# A minibinder against an Actinomycetota cupredoxin domain-containing protein

Target sequence: MRKTALLALTAASLALAGCGGGDDGGDAPAASGGANIEVEAGDLYFDPESLSASAGEVSVTVNNVGAAEHDFVIEELGDEVVVHAEPGETATGTVTLEAGTYTFYCSVPGHRTTMEGTLEVS

Starting binder, 71 residues: SKKAWLRAFPKIKEKQKEKYPDFSKEQRAKLVQILIPIFLEAYLEFPDEENPEKVLEEYVKMYKDYIEENV

Predicted complex (target, then binder):
Amino acid sequence: MRKTALLALTAASLALAGCGGGDDGGDAPAASGGANIEVEAGDLYFDPESLSASAGEVSVTVNNVGAAEHDFVIEELGDEVVVHAEPGETATGTVTLEAGTYTFYCSVPGHRTTMEGTLEVS
Amino acid sequence: SKKAWLRAFPKIKEKQKEKYPDFSKEQRAKLVQILIPIFLEAYLEFPDEENPEKVLEEYVKMYKDYIEENV
Repeated sequence: MRKTALLALTAASLALAGCGGGDDGGDAPAASGGANIEVEAGDLYFDPESLSASAGEVSVTVNNVGAAEHDFVIEELGDEVVVHAEPGETATGTVTLEAGTYTFYCSVPGHRTTMEGTLEVS
Repeated sequence: SKKAWLRAFPKIKEKQKEKYPDFSKEQRAKLVQILIPIFLEAYLEFPDEENPEKVLEEYVKMYKDYIEENV
């Protein structure tokens, strides 16, 4: 007849905040903060090695199909790590980019020798 | 060249998996994880090698005991 301390587990109701900016369905290319790039990371490669994006907030998705961890790092931003993907993981990160040419690479020791590419932002 | 080395690596991965046909799925994944730094060492030493598959075969032979102890 003795009650253990009740941990009140409050279900946090997350309000759906995914508003598409009130646009009709035909305006996806004009979304300045919605620029999306996708890259495959495998056993010591990125595919493709040349990427393009619109200036502003860029979403970077790395599909890691390899046996090792990888990351996606932008050298010109002080080696900013945008996203890290474990083996077999698809991971997404965001970064804000001004127009310009950027170098992306994997910062895992030794991987940059084969895992480097160019990101053109306009 | 980087392209020649990246073409050679899948062939070496396949040969190593065939050498150990009784490895579990987990052991085969660990085998590839071990082969990655071996590949990097070989590539960094001989980046312009015209026959990278032969070089990789020699590196794998050199690391045979390490591979078998760590899968």

The target is a cupredoxin domain-containing protein from Actinomycetota, and the site lies on its loops and a neighbouring helix. Binder Leu6 in helix 1, with Ile36, Phe39 and Leu40 in helix 2, surrounds target Leu44. Binder Phe9 and Lys13 meet target Asp43, while binder Val32 and Gln33 meet target Ala67. Binder Lys2, Tyr43 and Leu44 cover the region of target Glu49, Thr113 and Thr114. Both chains start with a Leu44, so watch which is meant.

All structures and effects here come from comparing predicted interfaces, and none is measured. Each candidate makes replacements in the binder and is compared with the parent sequence, meaning the best design so far.

## The helices around target Leu44

The first candidate combines L6R and I36V, and computed binding goes down sharply. Both original side chains rest against target Leu44, and the variant has no reliable predicted placement. A charge beside that leucine and a shorter neighbour could each spoil the hydrophobic fit.

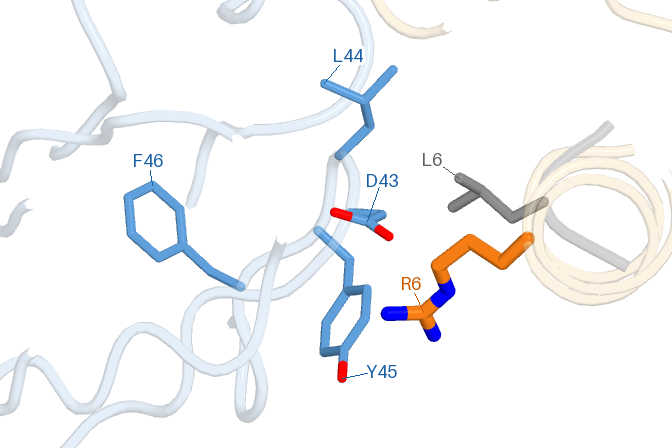
L6R is shown near target Asp43, Leu44, Tyr45 and Phe46, with the old side chain gray, the new one orange and target residues blue. These views use one predicted model apiece and draw its polar contacts as dashes; only those that persist from model to model count as bonds in the text.

With L40I and L44E in helix 2, the candidate comes out ahead in the prediction. Binder Ile40 keeps the leucine's contacts with target Leu44 and Gly110, while binder Glu44 only grazes target Thr113, where leucine had packed. Glutamate may suit this polar edge, but the contacts do not explain the gain or assign it to either change. Both are carried forward.

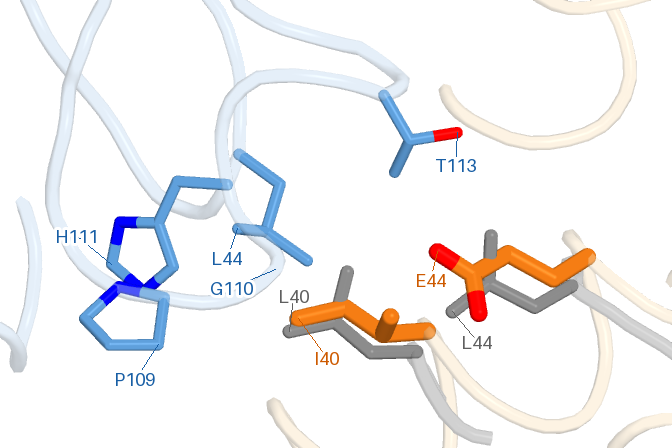
L40I and L44E are shown with target Leu44, Gly110, His111 and Thr113.

Next come L6A and R7E in helix 1, which rank far worse. Binder Ala6 meets target Thr114 instead of Leu44, and position 7 has no lasting target contact before or after. The binder shifts: although new contacts form, its Lys2 loses the salt bridge to target Glu49 and its Ile40 leaves target Leu44. Alanine may be too small to hold the original arrangement.

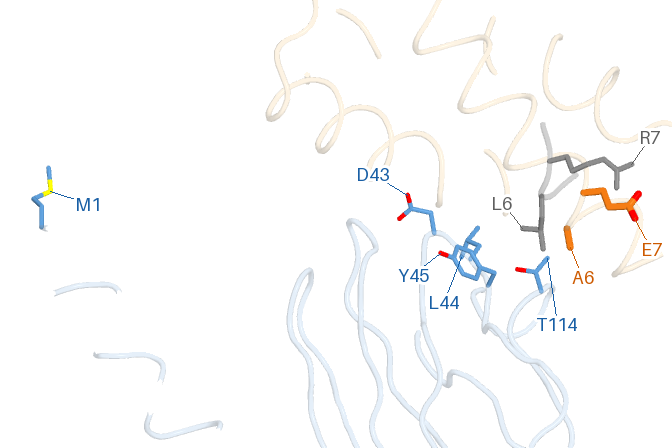
L6A and R7E are shown with target Asp43, Leu44, Tyr45 and Thr114.

Pairing L6E with I36T makes predicted affinity fall steeply, and the model cannot place the binder with confidence. Two hydrophobic partners of target Leu44 become polar, and burying polar groups against a leucine probably costs hydration while offering little in return.

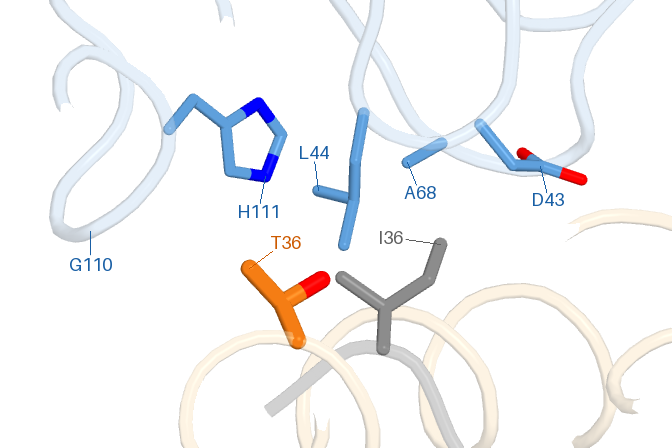
I36T is shown near target Asp43, Leu44, Ala68 and His111.

The candidate carrying I12V in helix 1 and E50P in a binder loop is predicted to bind better. Neither position makes sustained contact with the target in either form, but binder Leu6 gains a contact with target Tyr45. An indirect effect is plausible, such as proline stiffening the loop, though the two changes are not separated. Both join the parent sequence.

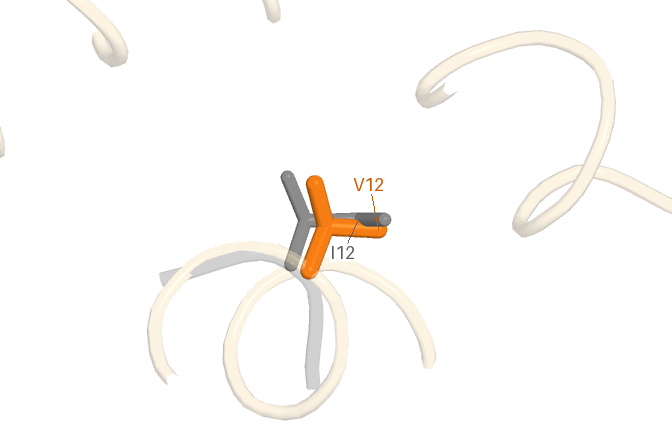
I12V is shown with no target residue close enough to draw.

F39L, alone in helix 2, comes out far behind in the prediction. Leucine still contacts target Leu44, as phenylalanine did, but the binder repositions and its Leu6 trades target Tyr45 for Thr114. Hydrophobicity alone seems insufficient here, and the broad aromatic ring may help set how the binder sits.

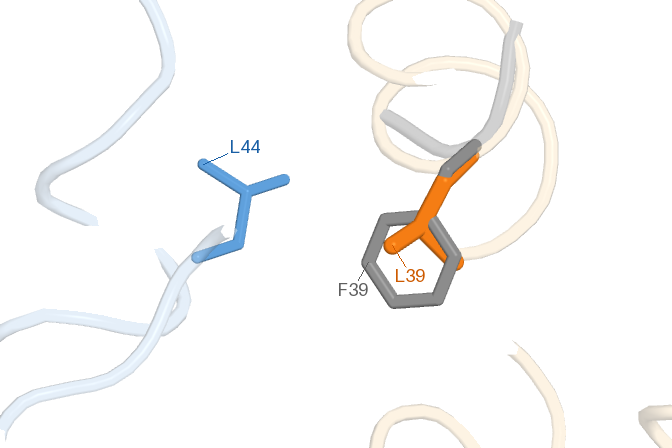
F39L is shown beside target Leu44, with the old binder overlaid on the new pose.

When I36K accompanies F39H, computed binding drops a long way. Both original residues lie against target Leu44, and no dependable complex emerges without them. Histidine keeps a ring but is smaller and more polar, while lysine brings charge to a nonpolar contact. Either could be responsible.

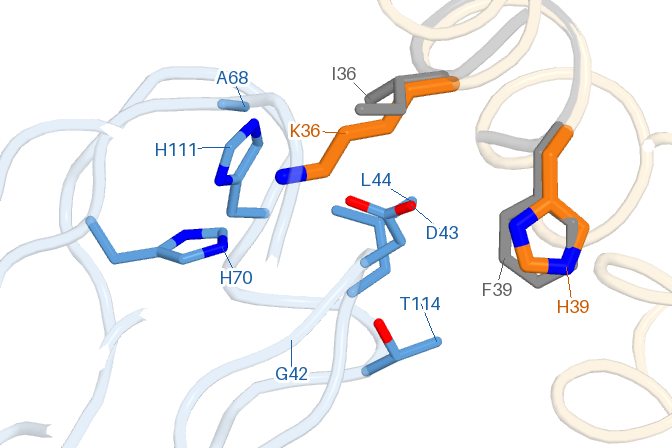
I36K and F39H, overlaid on the parent's pose, are shown with target Asp43, Leu44, His70 and His111.

## The flanks at target Asp43, Thr113 and Ala67

K13N with E44N ranks much worse. Binder Lys13 forms a salt bridge with target Asp43, which the shorter, neutral asparagine hardly reaches. Binder Glu44 packs against target Thr113 in the current parent sequence, and asparagine only brushes it. The lost charge pair is a likely cause, but both flanks weaken together.

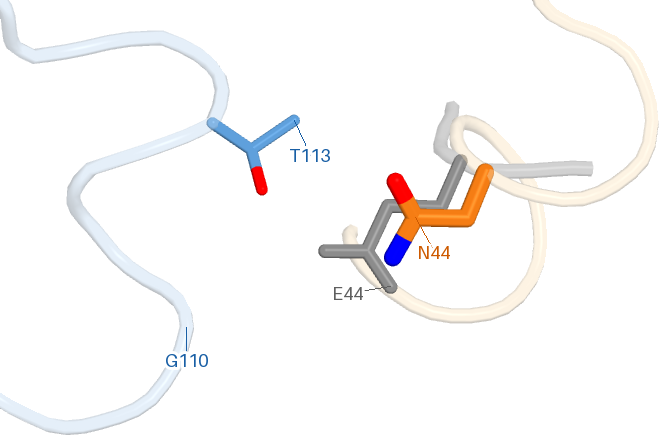
E44N is shown near target Gly110 and Thr113.

For F9K with E44T, predicted affinity falls heavily. The parent sequence has binder Phe9 against target Asp43 and binder Glu44 against target Thr113, whereas the variant's placement is uncertain. Lysine might seem a natural partner for aspartate, but it gives up the ring's flat packing surface. The threonine may also contribute to the loss.

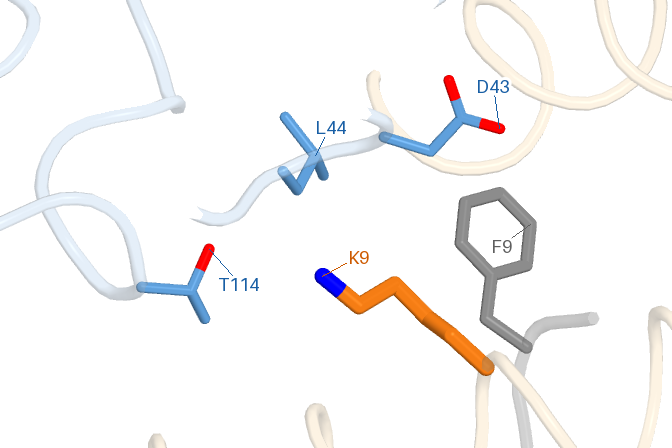
F9K is shown with target Asp43, Leu44 and Thr114.

The single replacement A29I, in helix 2, ranks better. Alanine has no persistent target contact, and isoleucine just reaches target Ala67, while binder Leu6 loses its contact with target Tyr45. A little extra nonpolar surface at the rim may help, though so light a touch is an incomplete explanation. Ile29 enters the parent sequence.

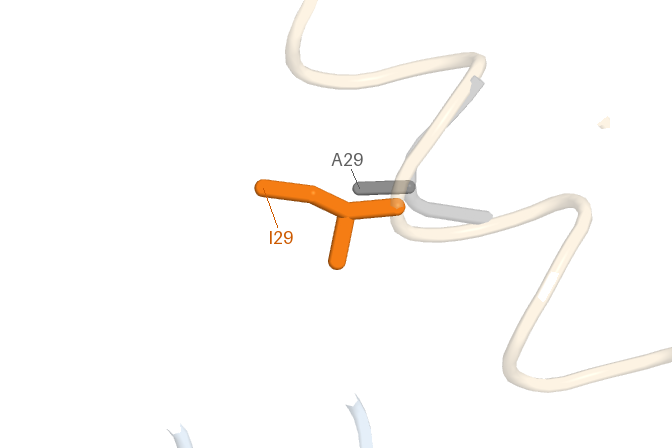
A29I is shown without target residues, since none is near enough to draw.

One turn along the helix, Q33R is predicted to bind worse. Like glutamine, arginine packs against target Ala67 and hydrogen-bonds to its backbone. The contacts therefore do not account for the decline, although a longer, charged side chain may be more costly to hold in place.

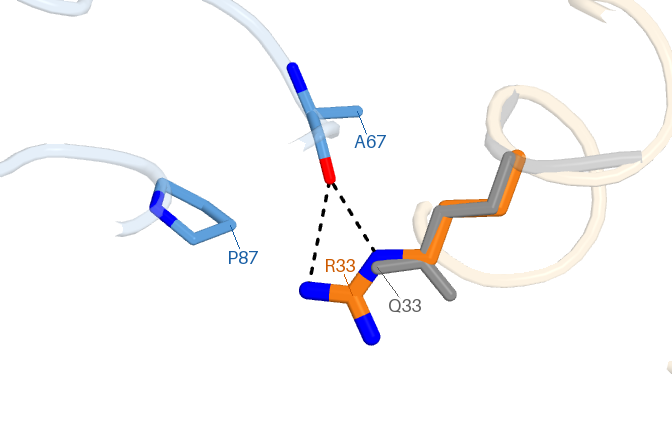
Q33R is shown with target Ala67 and Pro87.

Combining V32L and E44Y sends computed binding far down. Binder Val32 and Glu44 contact target Ala67 and Thr113 respectively, and with both enlarged the model finds no convincing arrangement. Crowding is possible at either end of the site.

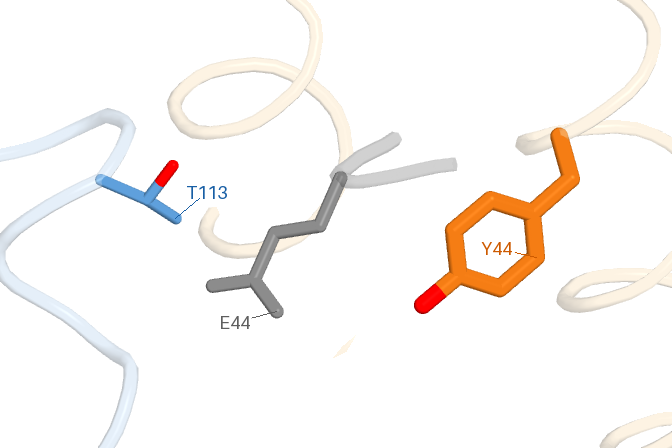
E44Y, overlaid on the parent's pose, is shown beside target Thr113.

## The hydrophobic centre and its neighbours

I36A by itself ranks far worse. Alanine still touches target Leu44, but binder Leu6 no longer does, and a new hydrogen bond from binder Glu44 to target Thr113 does not make up the difference. Isoleucine's bulk appears to support the whole cluster around the target leucine.

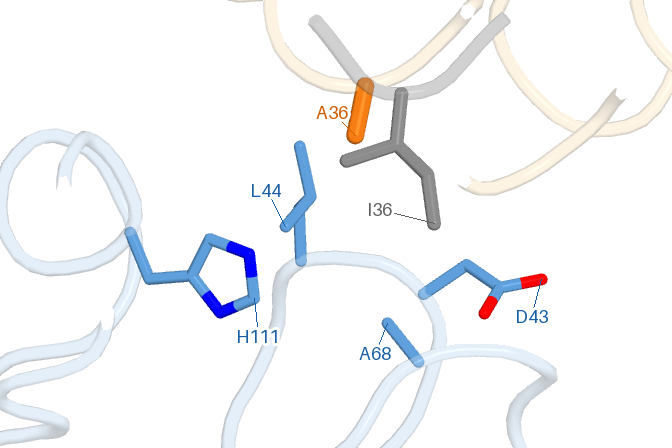
I36A is shown with target Asp43, Leu44, Ala68 and His111.

The L6A and Q33H candidate is predicted to bind much worse and has no trustworthy docked position. It shortens a partner of target Leu44 and replaces the glutamine that hydrogen-bonds to the backbone of target Ala67. The result agrees with the earlier L6A candidate, although neither tests that replacement alone.

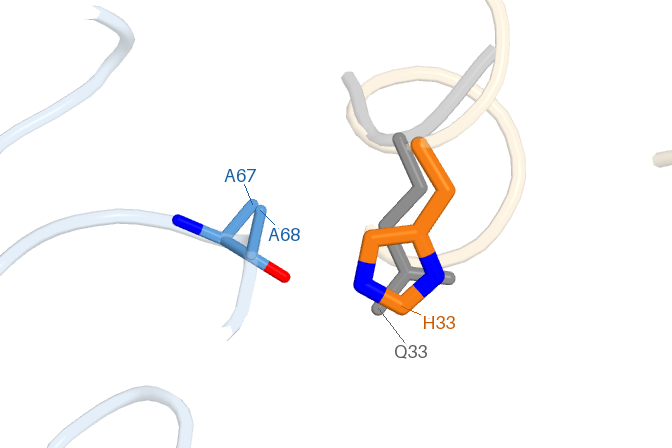
Q33H, overlaid on the parent's pose, is shown near target Ala67 and Ala68.

With K2V and Y43E, predicted affinity falls markedly. Binder Val2 keeps the contact with target Thr114 but cannot form lysine's salt bridge to target Glu49. Binder Tyr43 covers target Thr113 and Thr114, whereas glutamate scarcely meets Thr113. A charge pair and an aromatic surface disappear together, so their shares of the loss are unknown.

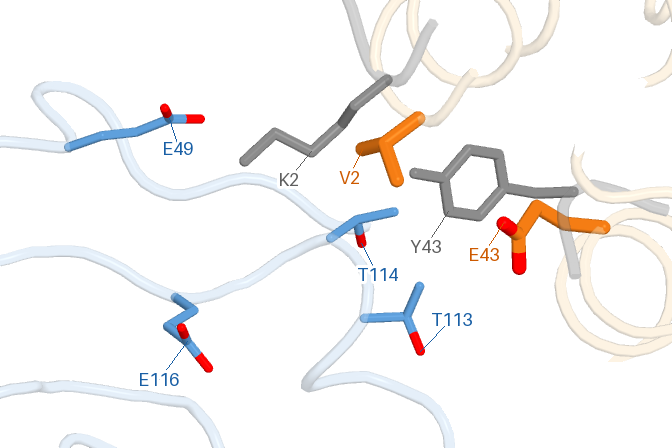
K2V and Y43E are shown with target Glu49, Thr113, Thr114 and Glu116.

I36L together with F39L comes out far behind in the prediction. Both partners of target Leu44 remain hydrophobic, yet the model cannot settle on a complex. Since F39L alone already brings a large computed loss, this candidate says little about leucine at binder position 36.

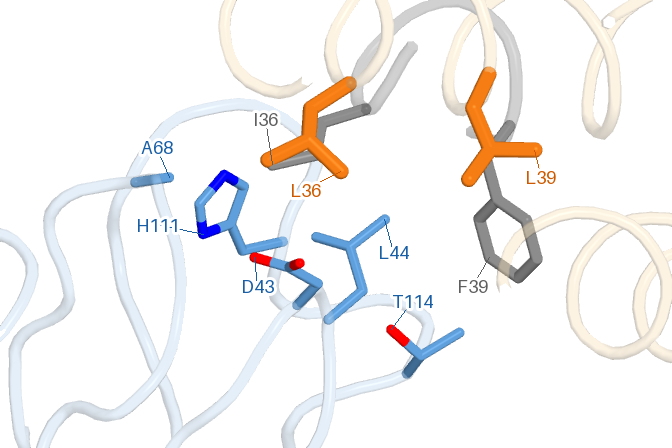
I36L and F39L are shown with target Asp43, Leu44, His111 and Thr114.

Computed binding goes down greatly for I36A with E44K. Binder Ala36 and Lys44 keep their predecessors' contacts with target Leu44 and Thr113 respectively. Binder Leu6 again loses target Leu44, although binder Phe9 now reaches it. This resembles I36A alone, so the charge reversal need not be the cause.

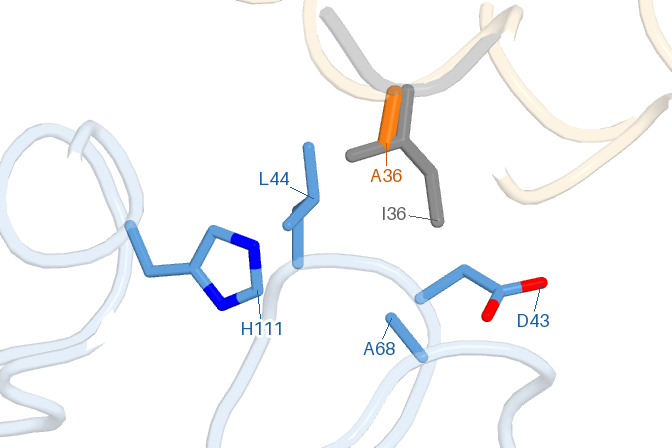
I36A is shown among target Asp43, Leu44, Ala68 and His111.

L6I, a swap between isomers, ranks much worse. Binder Leu6 packs against target Leu44, but isoleucine contacts target Tyr45 instead. Size and hydrophobicity are essentially unchanged, which points to shape: branching nearer the backbone probably directs the side chain away from the target leucine.

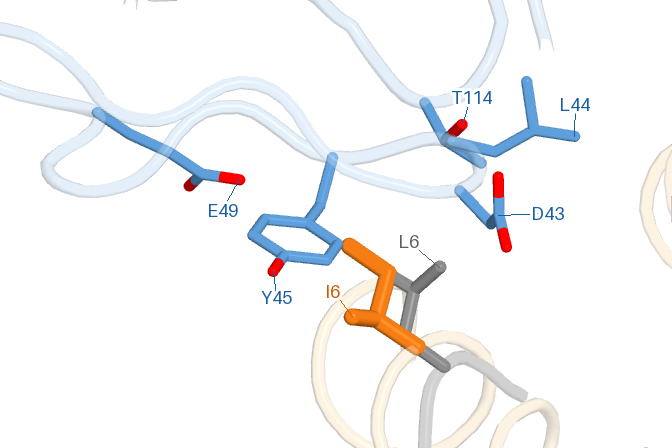
L6I is shown with target Leu44, Tyr45, Glu49 and Thr114.

For L6V with I36R, predicted affinity falls a long way, and the binder's position is unresolved. Both replaced residues are partners of target Leu44. Valine is shorter than leucine and branches early, like isoleucine, while arginine adds length and charge to the cluster. Either could disrupt it.

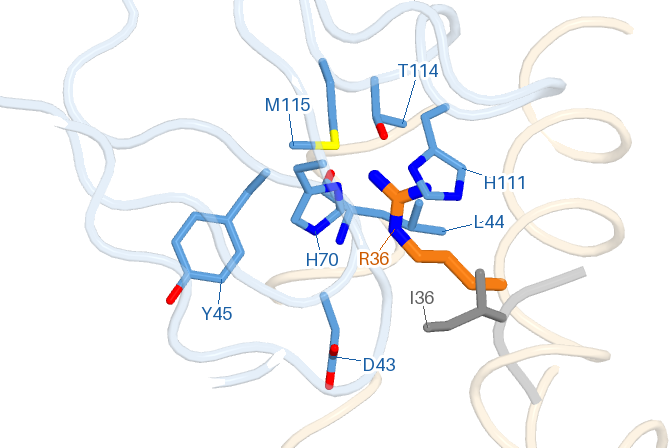
I36R, overlaid on the parent's pose, is shown with target Asp43, Leu44, His70 and His111.

## The whole interface

The best design overall carries I12V, A29I, L40I, L44E and E50P. It ranks far better than the starting binder, and its interface is predicted with confidence.

Final sequence: SKKAWLRAFPKVKEKQKEKYPDFSKEQRIKLVQILIPIFIEAYEEFPDEPNPEKVLEEYVKMYKDYIEENV

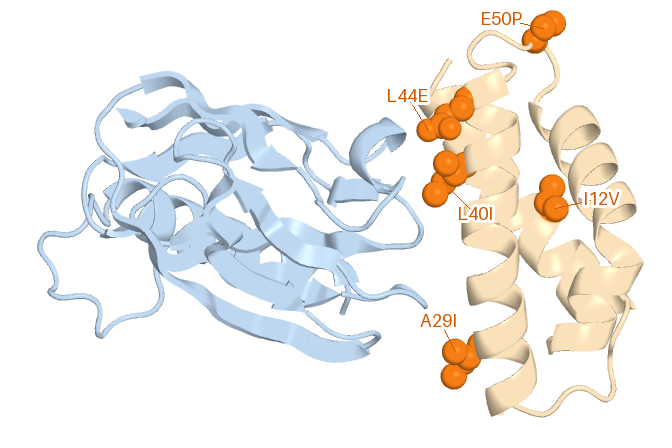
The whole final complex is shown with the target pale blue, the binder pale orange and side chains that differ from the start as orange spheres.

The predictions favor a closely fitted hydrophobic cluster around target Leu44, made of binder Leu6, Ile36, Phe39 and Ile40. Single replacements give the clearest evidence: position 6 prefers leucine's shape to isoleucine's, position 36 needs more bulk than alanine, and position 39 prefers phenylalanine to leucine. Shrinking these three residues, or making them polar or charged, is best avoided, although the polar and charged versions appear only in pairs of replacements.

Around that centre, the predictions favor keeping binder Lys2 and Lys13 as positive partners for target Glu49 and Asp43. They also favor aromatic packing by binder Phe9 on target Asp43 and by binder Tyr43 on target Thr113 and Thr114, again on evidence from paired changes. Near target Ala67, the preferred binder residues are a compact Val32, glutamine rather than arginine for the backbone hydrogen bond at 33, and isoleucine rather than alanine at 29. Binder Glu44, Val12 and Pro50 belong to the best design, but their individual contributions are unresolved. Overall, the predictions favor leaving the fit of binder Leu6, Ile36 and Phe39 intact and seeking gains at the rim and away from the interface.